# Binder design against the bacterial CRISPR-associated endoribonuclease Cas2

Target sequence: MRNIYIIAYDIVDDKRRTKVHKILKGRGEALQYSVFQCALSRSEYVVLQSDLWEILNLHEDRVVLVDLGPQVGRGSLAMESWGRALMDPVEPGAPMII

Starting binder, a minibinder of 93 residues: AERLKRLVERVRREQGVSQDNIEEQEEILREAEEELANVGDDEAARERAQLKVRAAAAILQLMRWVLAGPISVDFALRIMAVLVEIYAEADSN

The predicted pose of the binder on its target:
């Protein structure tokens, strides 16, 4: 079963950004600059996460993933954010970590 | 769909998120959740209502992250623009 994800990135380094773009281009469709829609199974999600984490500088870069749920039916995941310091996800009402 | 579009446009114009924006988006999300709870046996309508709920919930979370400070309004707006279109398409069918 595949979920639909919106995956957006803000990557500082040009070389890392090009690599991330190439990976995401192979996994889904660009909806606009640095925003992709991907249909991923859980195993494909784990592989994508691993591939991106090998490239990302978690100190400088940021990726946001929105899980829109199954193409049919309900999903359980909300949102994630990876990378740059003082990340989230921030729960509603949670104090600011930055 | 028009209410959500206007809200996101206000965020874009003001280049920031206020608590009032959060409260309005919370109301939009609650209305979408009520629509989902009241949808009948039409599976296509249920799928559209589910998608509206998920898109609205994601927009709310992005607004909260902008207000709290971890993401920039510009980055959030790029994601919200996509989510608004997904919501509007689901709402129009």
């Amino acid at each position: 079963m595949r979920n639909i994800y919106i995956i957006a990135y803000d990557i500082v380094d040009d070389k890392r950004r090009t690599k991330v773009h190439k990976i995401l281009k192979g996994r889904g469709e660009a909806l606009q600059y640095s925003v992709f829609q991907c249909a991923l199974s859980r195993s494909e999600y784990v592989v994508l996460q691993s591939d991106l984490w090998e490239i990302l500088n978690l100190h400088e870069d940021r990726v946001v993933l929105v899980d829109l749920g199954p193409q049919v039916g309900r999903g359980s995941l909300a949102m994630e954010s990876w990378g740059r310091a003082l990340m989230d996800p921030v729960e509603p009402g949670a104090p600011m970590i930055i | 769909a028009e209410r959500l579009k206007r809200l996101v446009e206000r965020v874009r114009r003001e280049q920031g998120v206020s608590q009032d924006n959060i409260e309005e988006q919370e109301e939009i999300l609650r209305e979408a959740e009520e629509e989902l709870a009241n949808v009948g046996d039409d599976e296509a309508a249920r799928e559209r209502a589910q998608l509206k709920v998920r898109a609205a919930a994601a927009i709310l979370q992005l607004m909260r992250w902008v207000l709290a400070g971890p993401i920039s309004v510009d980055f959030a707006l790029r994601i919200m623009a996509v989510l608004v279109e997904i919501y509007a398409e689901a709402d129009s069918n």

All structures and binding effects described here come from computation, not measurement.

## Tyrosine in place of Leu29, glycine in place of Ala44, threonine in place of Pro70

For these three changes to the binder, the predicted outcome is a gain of affinity, and the variant becomes the template for the next step. Positions 29 and 44 have no lasting contact with the target before or after. In the loop, Thr70 keeps proline's backbone hydrogen bond to target Arg62. The binder settles differently, bringing its Arg78 against target Tyr33, but no single change can take the credit.

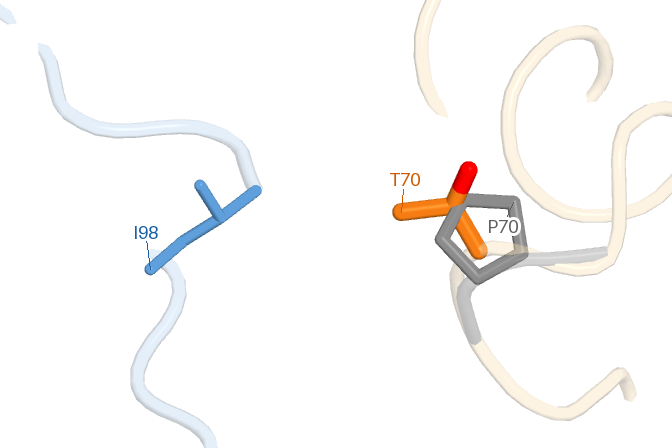
Threonine in place of Pro70 near target Ile98, with the old binder laid onto the new pose, the old side chain gray, the new one orange and target residues blue. Here and below, any dashes link polar atoms that lie close in one sampled model; the text goes by what most predictions agree on, which may be fewer bonds.

## Valine in place of Ile59, threonine in place of Val82

Val59 with Thr82 strongly disfavors binding in the prediction, so the template stands. Position 59 stays off the interface. Val82, on helix 4, rests against target Leu31, Gln32 and Val35. Threonine hydrogen-bonds to Gln32 and touches Ile6 and Val35, but loses Leu31. A hydroxyl may be costly in such greasy surroundings, though Val59 could also matter.

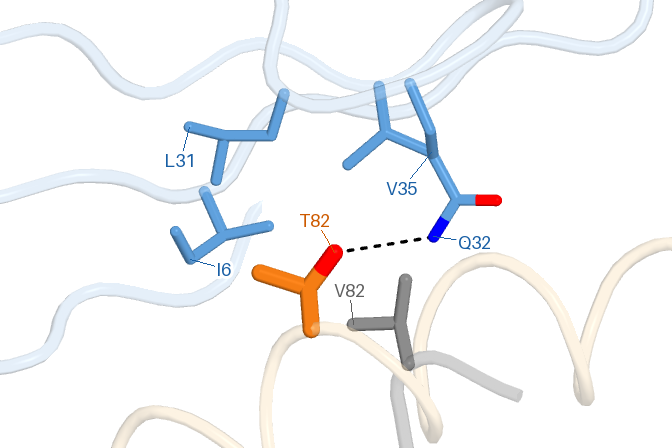
Threonine in place of Val82, with target Ile6, Leu31, Gln32 and Val35.

## Arginine in place of Ser72, threonine in place of Val82

For the Arg72 and Thr82 variant, predicted binding deteriorates, and neither change is kept. Loop residue Ser72 has no regular partner, whereas arginine forms a salt bridge with target Asp10. Thr82 again gives up target Leu31 while hydrogen-bonding to Gln32, and the repositioned binder loses the contact between its Arg78 and target Tyr33.

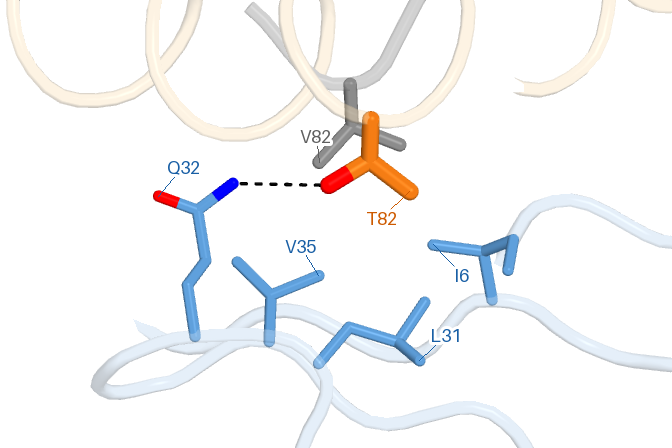
Threonine in place of Val82, beside target Ile6, Leu31, Gln32 and Val35.

## Lysine in place of Glu47, tyrosine in place of Arg54, leucine in place of Ile79

With Lys47, Tyr54 and Leu79, the binder is expected to hold the target far more loosely than the template, which stays. On helix 3, Glu47 only grazes target Val72, while lysine hydrogen-bonds to the backbone of target Pro70. Tyr54 lies against target Leu68, as arginine does. On helix 4, Leu79 adds target Ile6 to Ala8 and Val64. The binder moves, but these contacts do not explain the loss.

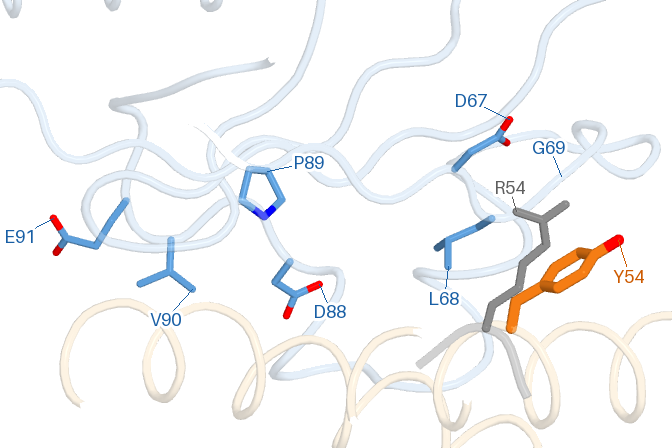
Tyrosine in place of Arg54, with target Asp67 to Gly69 and Asp88 to Glu91.

## Serine in place of Ala1, arginine in place of Ser72

Ser1 with Arg72 makes a stronger predicted binder, and this is the new template. Position 1 stays clear of the target, while Arg72 again pairs with target Asp10. Binder Arg54 also gains a hydrogen bond to the backbone of target Gly75, although binder Arg46 approaches the like-charged target Arg74. The salt bridge is the likeliest source of the gain, which suggests that Thr82 was the liability in the earlier pairing.

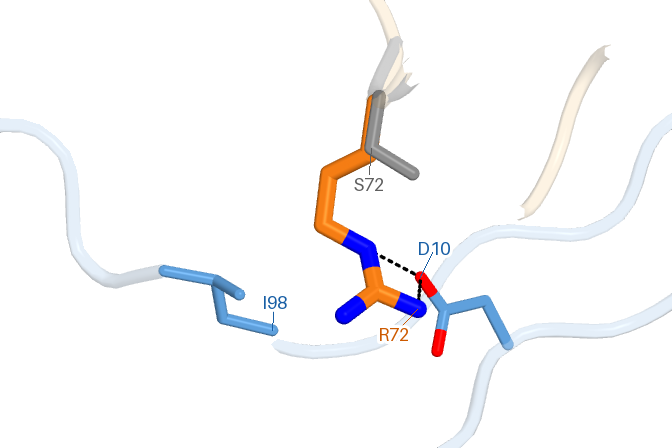
Arginine in place of Ser72, with target Asp10 and Ile98 and the old binder laid onto the new pose.

## Glutamate in place of Gln50, threonine in place of Val82

The sequence containing Glu50 and Thr82 binds far more loosely in the model and is dropped. Gln50, on helix 3, leans on target Arg74, but glutamate only brushes it and Gly73, forming no salt bridge. Thr82 once more hydrogen-bonds to target Gln32 and loses Leu31. Its poor showing with three different partners suggests that this site prefers a nonpolar side chain.

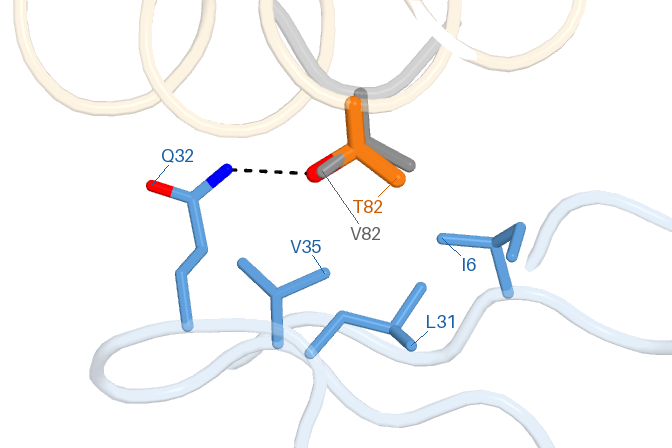
Threonine in place of Val82, among target Ile6, Leu31, Gln32 and Val35.

## Phenylalanine in place of Ala58, leucine in place of Ala68

The prediction for Phe58 with Leu68 is a large loss of affinity, leaving the template as it is. Position 68 makes no lasting contact either way. Ala58, on helix 3, fits against target Val66 and Met79, and phenylalanine extends to Leu77 and Ala78. Yet the binder shifts, its Arg54 no longer resting on target Gly75 nor its Thr70 on target Leu86. The ring may be too bulky for this spot.

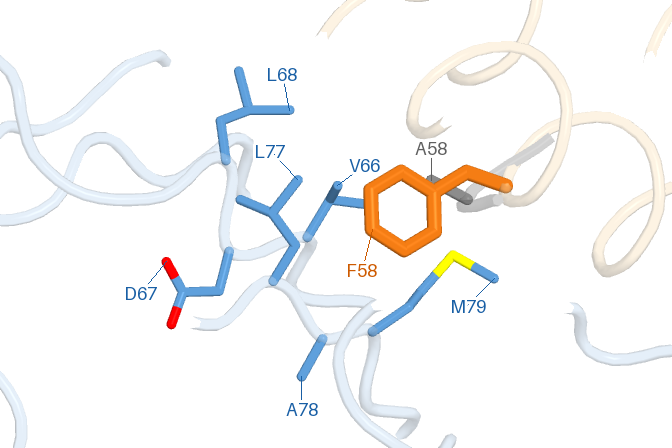
Phenylalanine in place of Ala58, with target Val66 to Leu68 and Leu77 to Met79.

## Serine in place of Gly69, asparagine in place of Arg72, phenylalanine in place of Leu83

Ser69, Asn72 and Phe83 together strongly disfavor predicted binding and are discarded. Position 69 stays off the target, and Asn72 forfeits the salt bridge to target Asp10. Leu83, on helix 4, just skims target Ile6 and Leu68, whereas phenylalanine presses on both and on Val66. Binder Ala58 and Ile86 lose Val66 and Ile6 respectively, so the ring may displace existing packing.

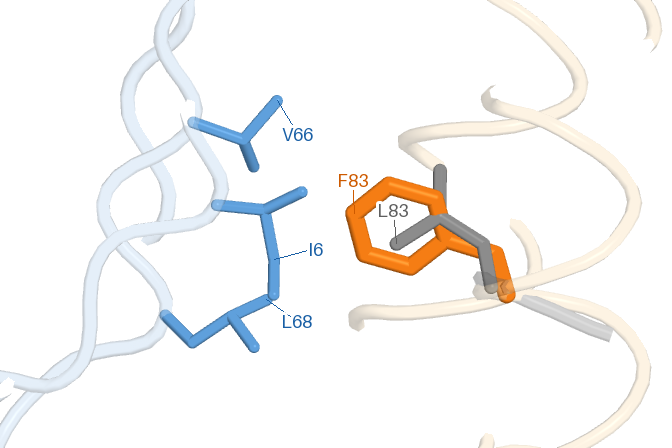
Phenylalanine in place of Leu83, with target Ile6, Val66 and Leu68.

## Leucine in place of Arg54, alanine in place of Arg78, valine in place of Ala81

For the Leu54, Ala78 and Val81 variant, binding probably deteriorates sharply, and the template is retained. Arg54 spans target Leu68, Gly75 and Leu77 and hydrogen-bonds to the Gly75 backbone, while leucine keeps only Leu77. Arg78, on helix 4, lies along target Gln32 and Tyr33 and hydrogen-bonds to Gln32 and Ser34, while alanine scarcely reaches the surface. Position 81 grazes target Gln32 either way. Shortening both arginines plausibly removes too much packing and polar contact.

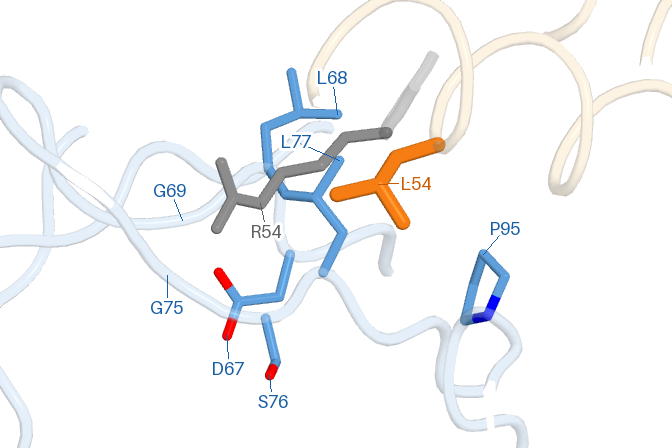
Leucine in place of Arg54, with target Asp67 to Gly69, Gly75 to Leu77 and Pro95.

## Leucine in place of Arg46, glycine in place of Ala58, tyrosine in place of Phe75

With Leu46, Gly58 and Tyr75, the modelled hold on the target is much looser than the template's, so none is kept. Leu46 still touches target Arg74, without the charge repulsion. Tyr75, on helix 4, keeps phenylalanine's contacts with target Ala8, Tyr9, Asp10, Arg62 and Val64, adding hydrogen bonds to the Ala8 and Val64 backbones. Gly58 loses target Val66 and most of its contact with Met79. Glycine may also destabilize the helix, and burying tyrosine's hydroxyl could carry its own cost.

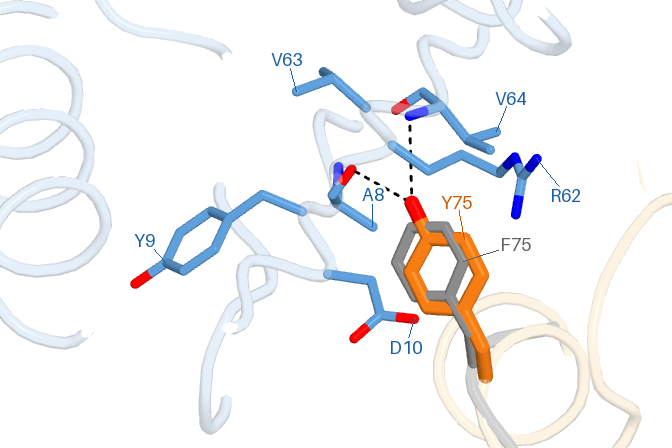
Tyrosine in place of Phe75, with target Ala8 to Asp10 and Arg62 to Val64.

## Arginine in place of Ala68, valine in place of Arg72, glycine in place of Val82

Arg68, Val72 and Gly82 give a far weaker predicted binder, and the template stands. Arg68 finds no partner, Val72 cannot pair with target Asp10, and Gly82 hardly reaches target Leu31, Gln32 and Val35. The binder rearranges so that its Arg78 takes over Asp10, which apparently does not make up for the lost contacts.

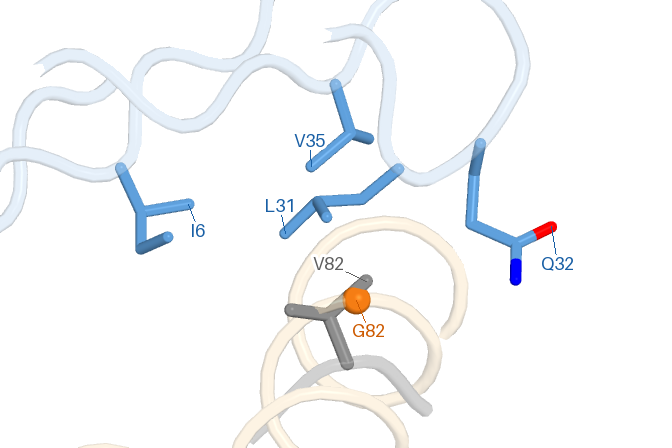
Glycine in place of Val82, with target Ile6, Leu31, Gln32 and Val35.

## Isoleucine in place of Ala55, lysine in place of Arg78

The sequence containing Ile55 and Lys78 is computed to bind about as tightly as the template, which remains. On helix 3, isoleucine brushes target Leu68, where alanine has no contact. Lys78 keeps the backbone hydrogen bond to target Gln32 but loses Tyr33 and Ser34. Those contacts may be dispensable, or offset as binder Arg46 moves away from target Arg74.

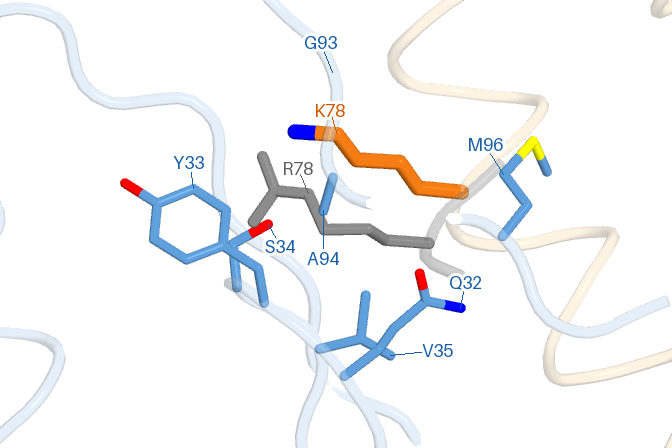
Lysine in place of Arg78, with target Gln32 to Val35, Gly93, Ala94 and Met96.

## Aspartate in place of Glu47, glutamate in place of Thr70

For Asp47 with Glu70, essentially no change in affinity is predicted, and the template is kept. The shorter Asp47 loses glutamate's hydrogen bond to the backbone of target Gly73. Glu70 gives up target Leu86 but retains the bond to target Arg62. That bond uses the binder's backbone, which probably explains why it survives different side chains.

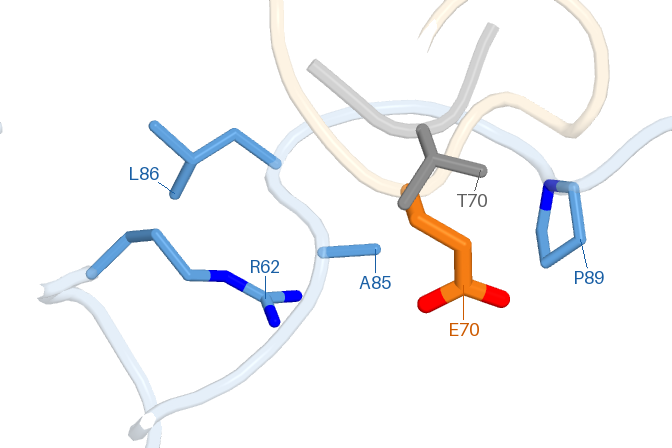
Glutamate in place of Thr70, with target Arg62, Ala85, Leu86 and Pro89.

## Histidine in place of Leu51, proline in place of Ala57

His51 with Pro57, both on helix 3, strongly disfavors modelled binding and is set aside. Histidine loses leucine's contact with target Leu68. Proline sits closer against target Leu77 than alanine does, but tends to kink helices. Consistent with such distortion, binder Ala58 and Trp65 lose target Met79 and Ser81 respectively.

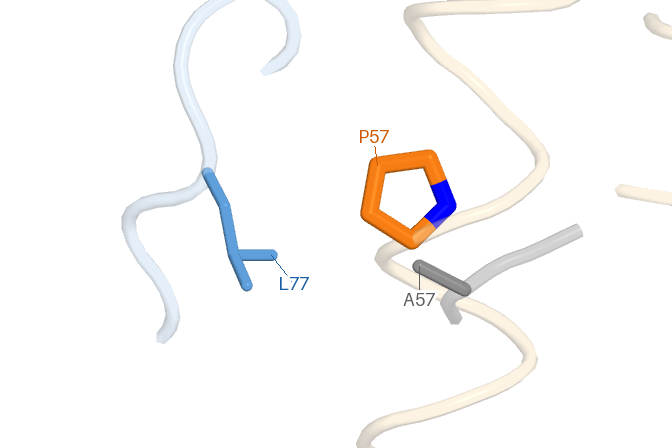
Proline in place of Ala57, with target Leu77.

## Histidine in place of Ala58, phenylalanine in place of Arg78

For the His58 and Phe78 variant, binding probably deteriorates greatly, and the template stays. The complex cannot be modelled reliably, so the new contacts are unknown. Histidine might crowd target Val66 and Met79, where alanine fits, and phenylalanine cannot supply arginine's side-chain hydrogen bonding near target Ser34.

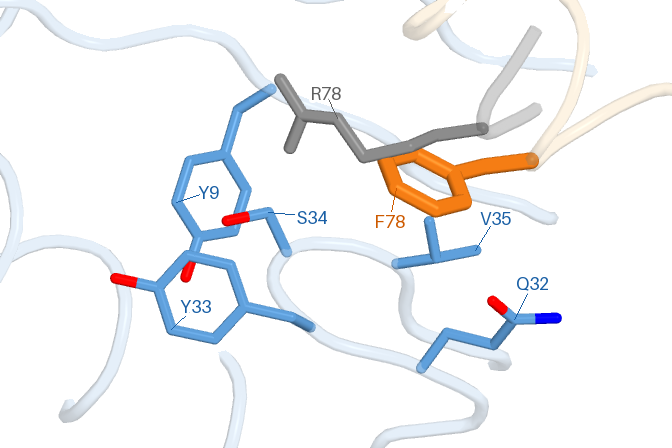
Phenylalanine in place of Arg78 in an uncertain pose, with target Tyr9 and Gln32 to Val35.

## Leucine in place of Trp65, leucine in place of Thr70

With Leu65 and Leu70, the binder is predicted to hold on more loosely than the template, so neither is adopted. Trp65, on helix 3, covers target Val64, Met79 and Ser81, whereas leucine only grazes Met79. Leu70 keeps target Arg62 and Leu86 and adds Asp88, making the missing indole the likelier cause.

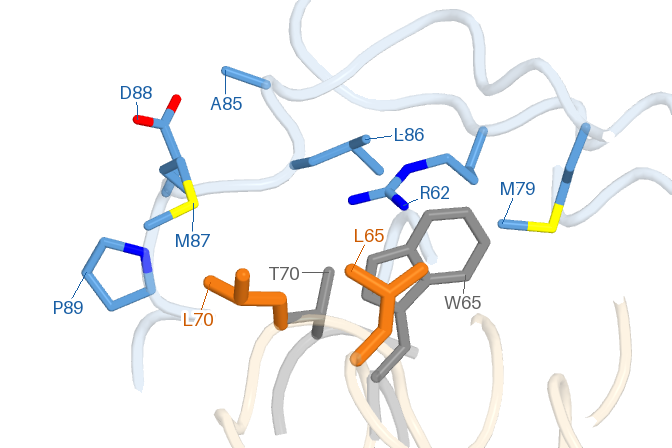
Leucine in place of both Trp65 and Thr70, with target Arg62, Met79 and Ala85 to Pro89.

## Leucine in place of Glu47, methionine in place of Ile79

Leu47 with Met79 makes a weaker predicted binder and is not carried forward. Leucine trades the hydrogen bond to target Gly73 for contact with target Val72. Methionine adds target Ile6 to isoleucine's Ala8 and Val64. Aspartate at position 47 also lacks that bond without evident cost, so the flexible methionine may simply fit less well.

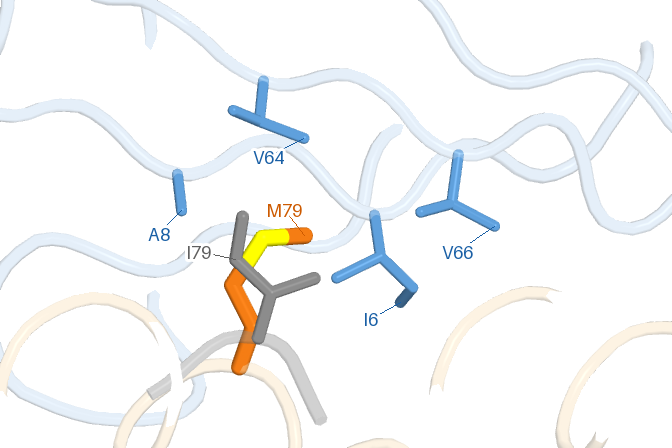
Methionine in place of Ile79, with target Ile6, Ala8, Val64 and Val66.

## The final design and what Cas2 wants from a binder

The best design carries Ser1, Tyr29, Gly44, Thr70 and Arg72. Its interface is confidently modelled, and its predicted binding is far better than the starting binder's.

Final sequence: SERLKRLVERVRREQGVSQDNIEEQEEIYREAEEELANVGDDEGARERAQLKVRAAAAILQLMRWVLAGTIRVDFALRIMAVLVEIYAEADSN

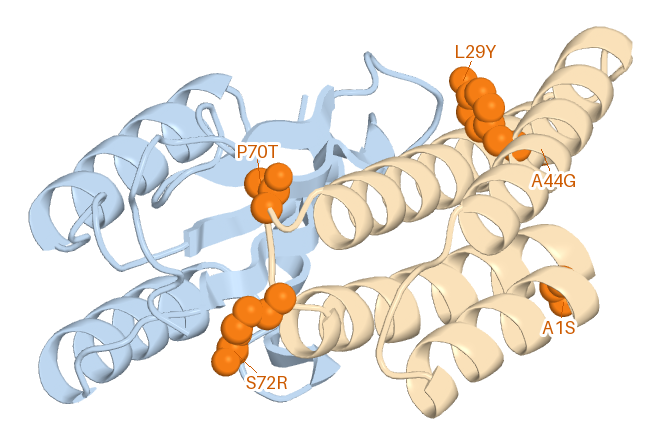
The whole final complex, with the target pale blue, the binder pale orange and side chains that differ from the start as orange spheres.

The predictions favor close nonpolar packing of helices 3 and 4 on the target's strands, though the changes came in groups and individual preferences are inferred. Helix 3 does best with leucine at 51 on target Leu68, a small alanine at 58 against target Val66 and Met79, and a broad tryptophan at 65. Helix 4 wants phenylalanine at 75 and isoleucine at 79 over target Ala8 and Val64, and valine at 82 against target Leu31 and Val35.

Around this core, the predictions favor arginine at 72 for target Asp10, arginine at 54 for the target's Gly75 loop, and a long basic residue at 78. Position 70 is more tolerant, since its backbone makes the bond to target Arg62. They argue against threonine or glycine at 82, rings or glycine at 58, a bulky ring at 83 and proline within helix 3. Extra contacts or hydrogen bonds seem to offer little when they disturb packing that already fits.